The target was a DUF1934 domain-containing protein from Eubacteriales, possibly a single domain of it.

Target sequence: MRGPNMTKDVLITISGIQTIDGEVNDPIETVTPGEYYFRNGKHYILYDEVQEGVPGVTKCMIKIGEDAVDLSKKGNAGVHMSFQKDKKTRTSYQTPYGSMMLGFDSRTIRLMETEDMLHLKLEYDMEVEEEHLAECTLIMKVRSKGTKGIEGNDR

Starting binder, a 92-residue minibinder: GSSAFLFSAEMFEILNYVLEEFAKVPVEVLMAMSEEELEKQVKELIMEYFRKTKGPDVEPDQLTIEEKQDYQLVHKIALIIIRKYKERVRRQ

Predicted complex (target, then binder):
């Protein structure tokens, strides 16, 4: 089954496990509604992040291609994380001490598609200024909120 | 909800707070700080941020799982950045 069968309105479950300094942290799970689009062979997943005590909304977009995933966050703080299979990617972030270099070394980028769901698995290492920061495993499930079989009028 | 990706918006806000406070320290004082002093000061600044945003009586054991991870990441990232800066100053 392919992603084009997905509905625009989706439920997104993102689970992350980080290992920092050899210790496996507790999993962090986020469940949120969002929007799904498929265009030019790529999957686009859009959702909002809201943190208690932090004013405003962070607009997030995840773009999934054949061997690449990009995460963009726009709002109170901007973040761009790029993941490419078998390639270390880098991005920068400005600090009072100059640019901080972030690095992402992706070991696994695996997308599985069913009729009404996407399942993405990322396994990657992260670096700051070429020093190891964390080993990360992320699983994202994107599930349709509608039924494909009624798309004649989509009502 | 909190981000399951490593770099949440809140993590960056804490990091910026810590680094901006450190940037107020004269270079001569920064260069004289031991590793233990740097680690202690970074921890204190992270907790200062949480007490300003979550309440003056907040203690480290009262942080949520997500906030504890943000703390851990900021602590590690801030020290990497400050150590690299000190190395650059020494080479000048």
């Amino acid at each position: 089954m392919r992603g084009p069968n997905m509905t625009k309105d989706v439920l997104i479950t993102i689970s992350g496990i980080q290992t920092i300094d050899g210790e496996v942290n507790d999993p962090i799970e986020t469940v949120t509604p969002g929007e799904y689009y498929f265009r030019n062979g790529k999957h686009y997943i859009l959702y909002d992040e809201v943190q208690e005590g932090v004013p405003g909304v962070t607009k997030c977009m995840i773009k999934i291609g054949e061997d690449a995933v990009d995460l963009s966050k726009k709002g109170n703080a901007g973040v761009h994380m790029s993941f490419q299979k078998d390639k270390k990617t880098r991005t920068s972030y400005q600090t009072p001490y100059g640019s901080m270099m972030l690095g992402f070394d992706s070991r696994t980028i695996r997308l599985m598609e069913t009729e009404d769901m996407l399942h993405l698995k990322l396994e990657y290492d992260m670096e700051v200024e070429e020093e190891h920061l964390a080993e990360c495993t992320l699983i994202m499930k994107v599930r349709s909120k509608g039924t494909k079989g009624i798309e004649g009028n989509d009502r | 909800g909190s981000s399951a990706f490593l770099f949440s918006a809140e993590m960056f806000e804490i990091l910026n707070y810590v680094l901006e406070e450190f940037a107020k320290v004269p270079v001569e004082v920064l260069m004289a700080m031991s590793e233990e002093e740097l680690e202690k000061q970074v921890k204190e600044l992270i907790m200062e941020y949480f007490r300003k945003t979550k309440g003056p009586d907040v203690e480290p054991d009262q942080l949520t799982i997500e906030e504890k991870q943000d703390y851990q990441l900021v602590h590690k990232i801030a020290l990497i950045i400050i150590r690299k800066y000190k190395e650059r100053v020494r080479r000048q």

The site lay mostly on target strands. The binder's N-terminal loop sat among hydrophobic target residues, including Ile14, Ile62, Leu71, Phe83 and Leu138. Binder helix 1 ran past the target loop from Thr95 to Tyr97, and helix 4 stretched from there toward target Ile20 and Ile28.

All structures and outcomes here were computed, and none was tested experimentally. Each step changed the best binder so far, called the parent, and was compared with it.

## Step 1: p.Glu10Leu

Binder Glu10, in helix 1, only grazed target Gln51. With leucine there, the design was predicted to bind more tightly and became the parent. Leu10 rested against target Val54, and the backbones of binder residues 9 and 10 hydrogen-bonded to Gln51. A nonpolar side chain probably suited the valine better than a carboxylate did, letting the start of the helix settle.

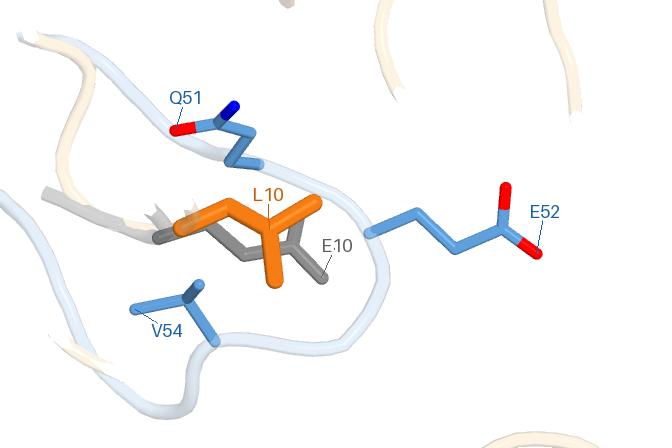
The p.Glu10Leu change near target Gln51, Glu52 and Val54, with the old side chain gray, the new one orange and target residues blue. Each close-up shows one of several predicted models, with close polar atoms joined by dashes; the text follows the consensus of the predictions, so the two can differ.

## Step 2: p.Phe5Met and p.Ile80Asn

Binder Phe5 occupied the pocket formed by target Ile14, Ile62, Leu71, Phe83 and Leu138, while Ile80 in helix 4 touched target Val128, Glu129 and Glu131. Predicted binding was weaker, and the parent stayed. Met5 reached only Leu71 and Leu138, and Asn80 kept just a hydrogen bond to Glu131. Lost nonpolar contact at either position could have been responsible.

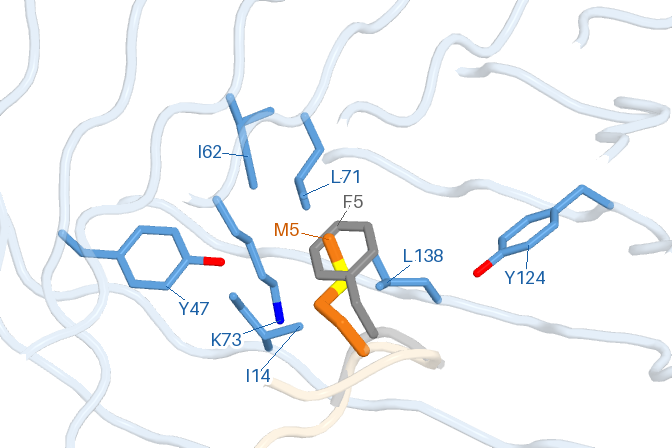
The p.Phe5Met change among target Ile14, Ile62, Leu71 and Leu138.

## Step 3: p.Phe5Trp

The same pocket-filling phenylalanine was changed alone. The design ranked about level with the parent and was not kept. Trp5 lost target Ile14, but added contacts with target Lys73 and Leu122 and a hydrogen bond to target Tyr47. The pocket apparently had room for the larger ring, with gains offset by losses such as binder Leu15's contact with target Met100.

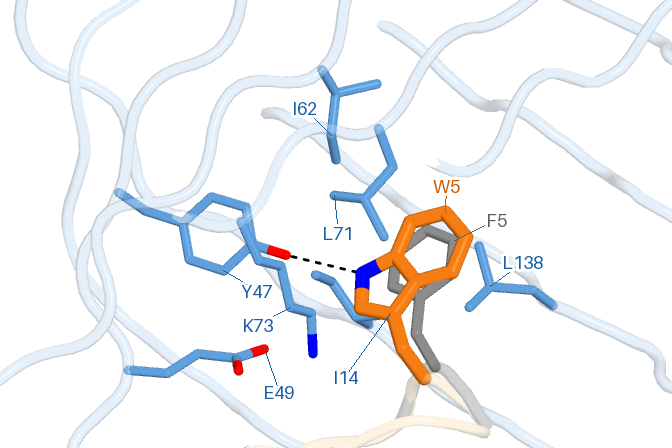
The p.Phe5Trp change among target Ile14, Tyr47, Ile62, Leu71 and Lys73.

## Step 4: p.Ala9Asp and p.Leu73Gln

Binder Ala9 bonded through its backbone to target Gln51, and binder Leu73 in helix 4 lay against target Ile20 and Leu133. The modelled interface deteriorated, so both changes were dropped. Asp9 touched target Val54 and hydrogen-bonded to target Thr58, but lost the Gln51 bond. Gln73 exchanged its nonpolar contacts for a hydrogen bond to target Gln18. The new polar bonds seemingly did not repay these losses.

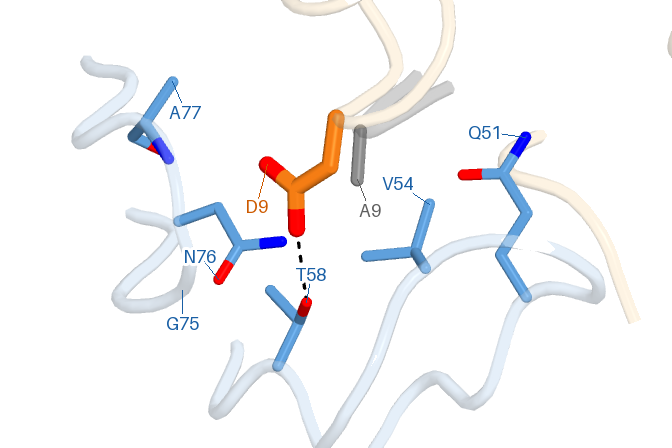
The p.Ala9Asp change near target Gln51, Val54 and Thr58.

## Step 5: p.Ala4Gly, p.Phe5Tyr and p.Glu67Arg

Binder Ala4 nestled against target Ile14, Ser15 and Ile28, Phe5 filled its pocket, and Glu67 in helix 4 sat near the like-charged target Glu52. This design ranked lower and was set aside. Arg67 formed a salt bridge with Glu52, and Tyr5 hydrogen-bonded to target Tyr47 but lost Ile62 and Phe83. Gly4 made only a backbone bond to target Gly16. Poorer packing in the loop may have outweighed the better charge pairing.

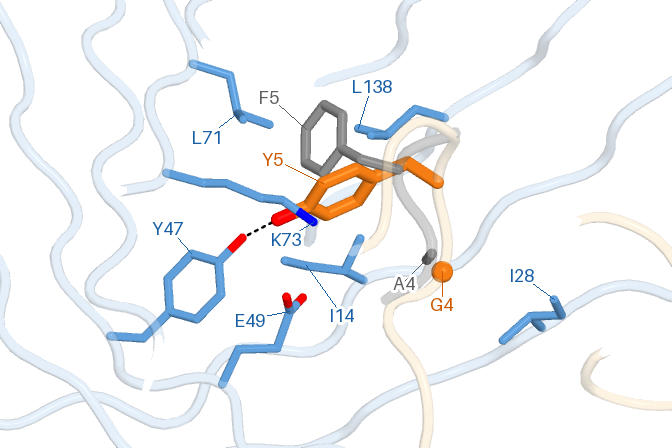
The p.Phe5Tyr and p.Ala4Gly changes near target Ile14, Ile28, Tyr47 and Leu71.

## Step 6: p.Leu15Phe

Binder Leu15, in helix 1, touched target Met100. Predicted binding was essentially unchanged, and leucine was retained. Phe15 reached target Tyr93 and Thr95 as well as Met100. The contacts did not explain why this wider reach brought no benefit.

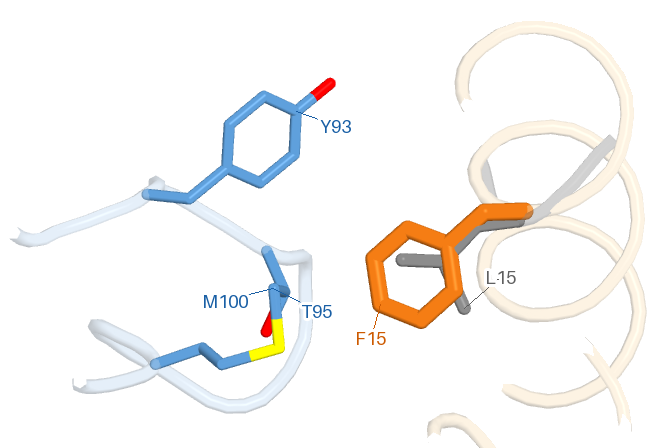
The p.Leu15Phe change beside target Tyr93, Thr95 and Met100.

## Step 7: p.Ala23Val

Binder Ala23, further along helix 1, made glancing contact with target Pro96 and Tyr97. The variant ranked alongside the parent and did not replace it. Val23 met both rings more fully, but a little extra nonpolar contact at this edge seemed to matter little.

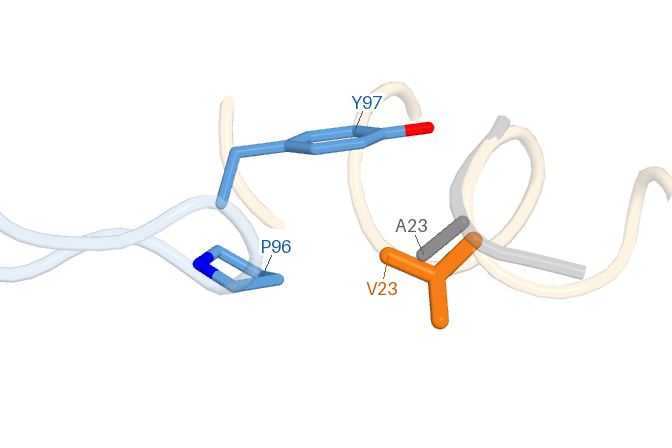
The p.Ala23Val change beside target Pro96 and Tyr97.

## Step 8: p.Phe7Leu and p.Tyr85Phe

Binder Phe7 touched target Leu102, Met126 and Leu133, with a backbone bond to target Lys73. Binder Tyr85, in helix 4, leaned on target Tyr97. The modelled interface was comparable, and neither change was kept. Leu7 retained the backbone bond and Met126, otherwise shifting to target Met81 and Phe104, while Phe85 still met Tyr97. Both positions appeared to tolerate another hydrophobic side chain.

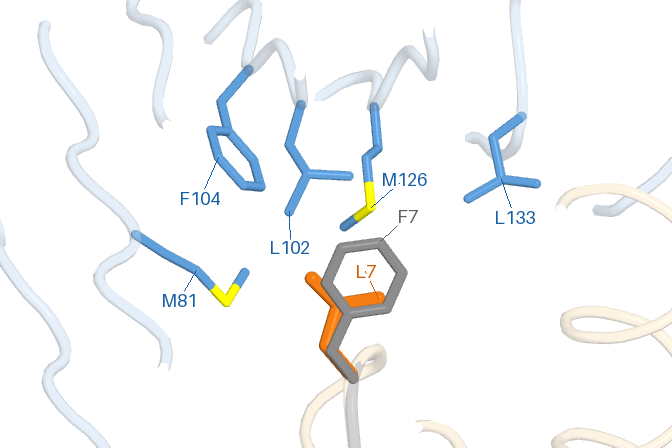
The p.Phe7Leu change among target Met81, Leu102, Phe104, Met126 and Leu133.

## Step 9: p.Tyr49Gly and p.Lys84Tyr

Binder Tyr49, in helix 3, only brushed target Gly53, and Lys84 in helix 4 lay against target Glu129. The ranking hardly moved, so the parent remained. Gly49 had no consistent target contact, and Tyr84 still touched Glu129. Neither the ring at 49 nor the charge at 84 looked essential.

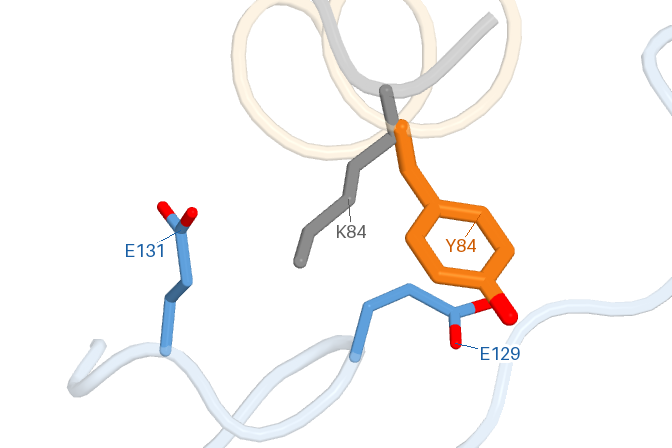
The p.Lys84Tyr change near target Glu129 and Glu131.

## Step 10: p.Ser2Gly and p.Leu6Pro

Binder Ser2 hydrogen-bonded to target Thr30 through its side chain and backbone, and Leu6 touched target Gln18, Met126, Ala134 and Cys136. The design was predicted to bind about as well as the parent and was not adopted. Gly2 kept the backbone bond. Pro6 retained Met126 and turned toward target Met81, Phe104 and Tyr124, plausibly exchanging one set of contacts for an equivalent one.

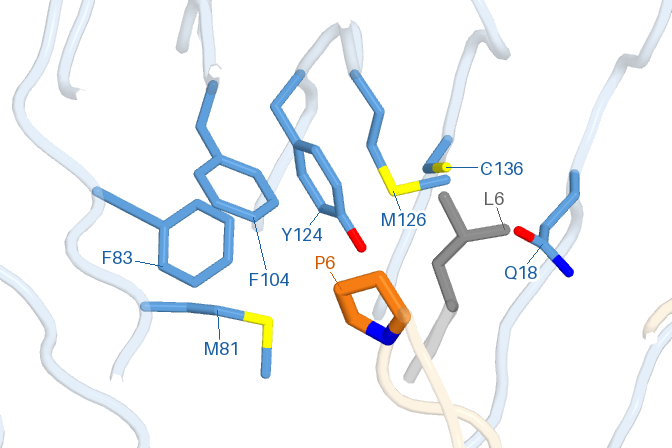
The p.Leu6Pro change near target Gln18, Met81, Phe104, Tyr124 and Met126.

## Step 11: p.Phe22Tyr

Binder Phe22, in helix 1, rested on target Tyr97 and bonded to it through the backbone. Predicted binding held steady, and the parent was kept. Tyr22 reproduced both interactions, and its hydroxyl found no target partner, which probably explained the tie.

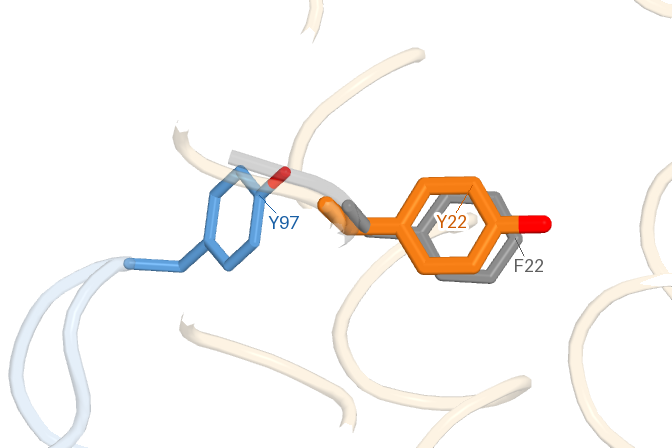
The p.Phe22Tyr change beside target Tyr97.

## Step 12: p.Ser2Gly and p.Ile81Leu

Binder Ser2 still bonded to target Thr30, while Ile81 in helix 4 touched target Tyr97 and Met100. The modelled interface improved, and both changes entered the parent. Gly2 again kept only its backbone bond. Leu81 stayed on Met100 as binder Ile82 took up contact with Tyr97. Binder Phe5 also gained target Leu122, and Phe7 gained target Val79. Repacking may have helped, although neither change was tried alone.

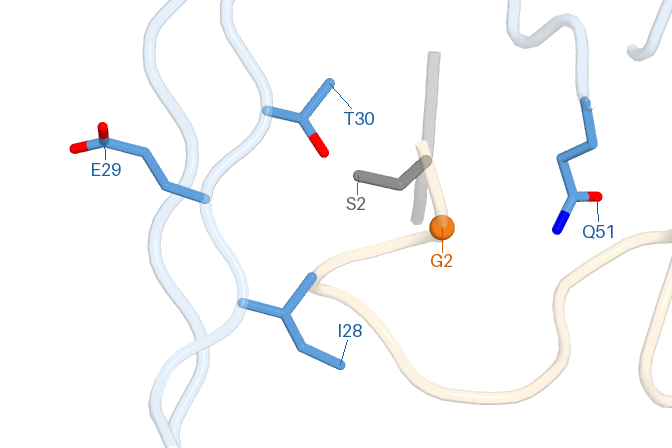
The p.Ser2Gly change near target Ile28, Glu29 and Thr30.

## Step 13: p.Phe5Trp, p.Leu6Pro and p.Ala23Gln

Binder Phe5 sat in its pocket, Leu6 touched target Gln18, Met126 and Cys136, and Ala23 skimmed target Tyr97. Predicted binding was stronger, and this design became the parent. Trp5 hydrogen-bonded to target Tyr47, while Pro6 kept only Met126. Gln23 lay against target Pro96 and Tyr97 and bonded to the Pro96 backbone. Binder Gly2 switched its backbone bond from target Thr30 to Val50.

Trp5 and Pro6 had each appeared in a tie on the previous parent. The gain could therefore have come from Gln23, from proline stiffening the loop beside tryptophan, or from the new background.

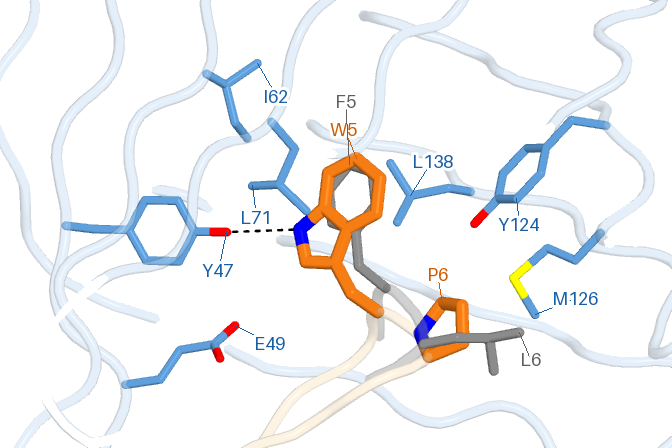
The p.Phe5Trp and p.Leu6Pro changes near target Tyr47, Ile62, Leu71, Met126 and Leu138.

## Step 14: p.Ala9Pro

Binder Ala9 made its backbone bond to target Gln51 at the start of helix 1. The proline variant was predicted to bind more weakly and was discarded. Pro9 touched target Val54, but the Gln51 bond vanished, as did binder Phe7's backbone bond to target Lys73. Proline has no amide hydrogen and probably disturbed this backbone arrangement. The same bonds had been lost in step 4, with Asp9.

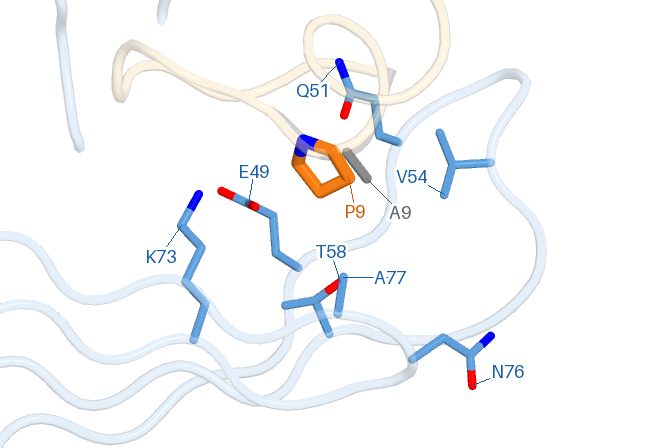
The p.Ala9Pro change near target Gln51, Val54 and Lys73.

## Step 15: p.Ala4Ile, p.Leu10Val and p.Leu19Asn

Binder Ala4 touched target Ile14, Ser15 and Ile28. Leu10 engaged target Gln51 and Val54, and Leu19 in helix 1 covered target Thr95, Pro96 and Tyr97. The design ranked lower, leaving the parent in place. Ile4 kept only Ile28, Val10 merely touched Gln51, and Asn19 retained only Tyr97. Binder Trp5 also lost its bond to target Tyr47. Crowding at position 4 or reduced nonpolar coverage at 10 and 19 could each have contributed.

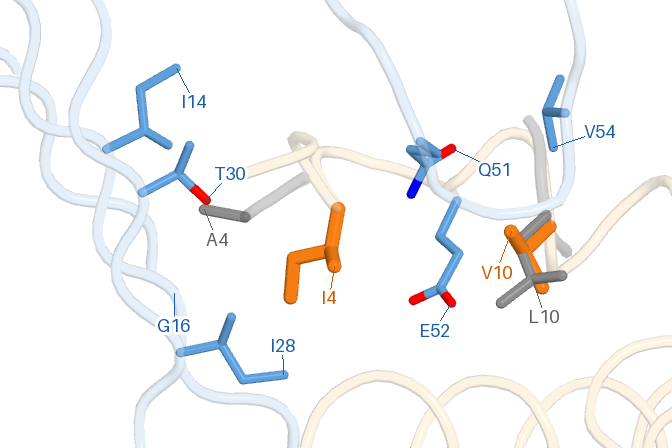
The p.Ala4Ile and p.Leu10Val changes near target Ile14, Ile28, Gln51 and Val54.

## The best design and the target's preferences

The best design came from step 13 and carried p.Ser2Gly, p.Phe5Trp, p.Leu6Pro, p.Glu10Leu, p.Ala23Gln and p.Ile81Leu. It ranked far higher than the start, with a confidently predicted interface.

Final binder: GGSAWPFSALMFEILNYVLEEFQKVPVEVLMAMSEEELEKQVKELIMEYFRKTKGPDVEPDQLTIEEKQDYQLVHKIALILIRKYKERVRRQ

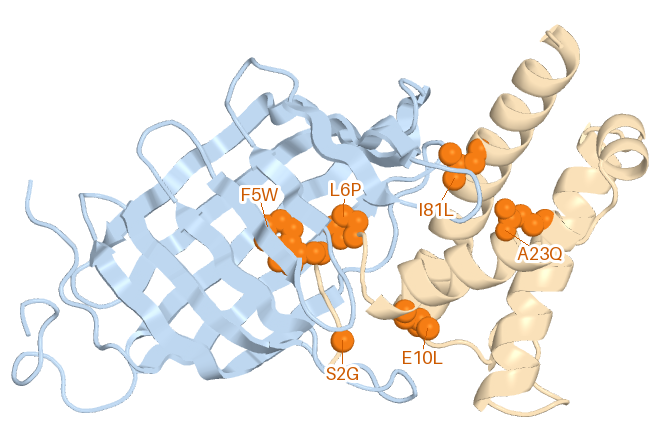
The final complex, with the target pale blue, the binder pale orange and side chains differing from the start shown as orange spheres.

The predictions favored an N-terminal loop with alanine at 4, phenylalanine or tryptophan at 5 in the pocket around target Ile62 and Phe83, and a hydrophobic residue at 7. In helix 1 they favored Ala9 and Leu10, with backbones bonded to target Gln51 and the leucine against target Val54. Binder Leu19, Leu73 and Ile80 supplied nonpolar contact across the rest of the site. Gly2, Pro6, Gln23 and Leu81 were supported only in combination, and extra bulk at 15 or a hydroxyl at 22 brought no predicted gain.

The clearest change to avoid was proline at binder position 9. Polar residues at 9, 19, 73 or 80, glycine or isoleucine at 4, methionine or tyrosine at 5, and valine at 10 also appeared in lower-ranking designs, though always alongside other changes. Overall, the predictions did not favor giving up nonpolar packing or backbone bonds for new polar contacts.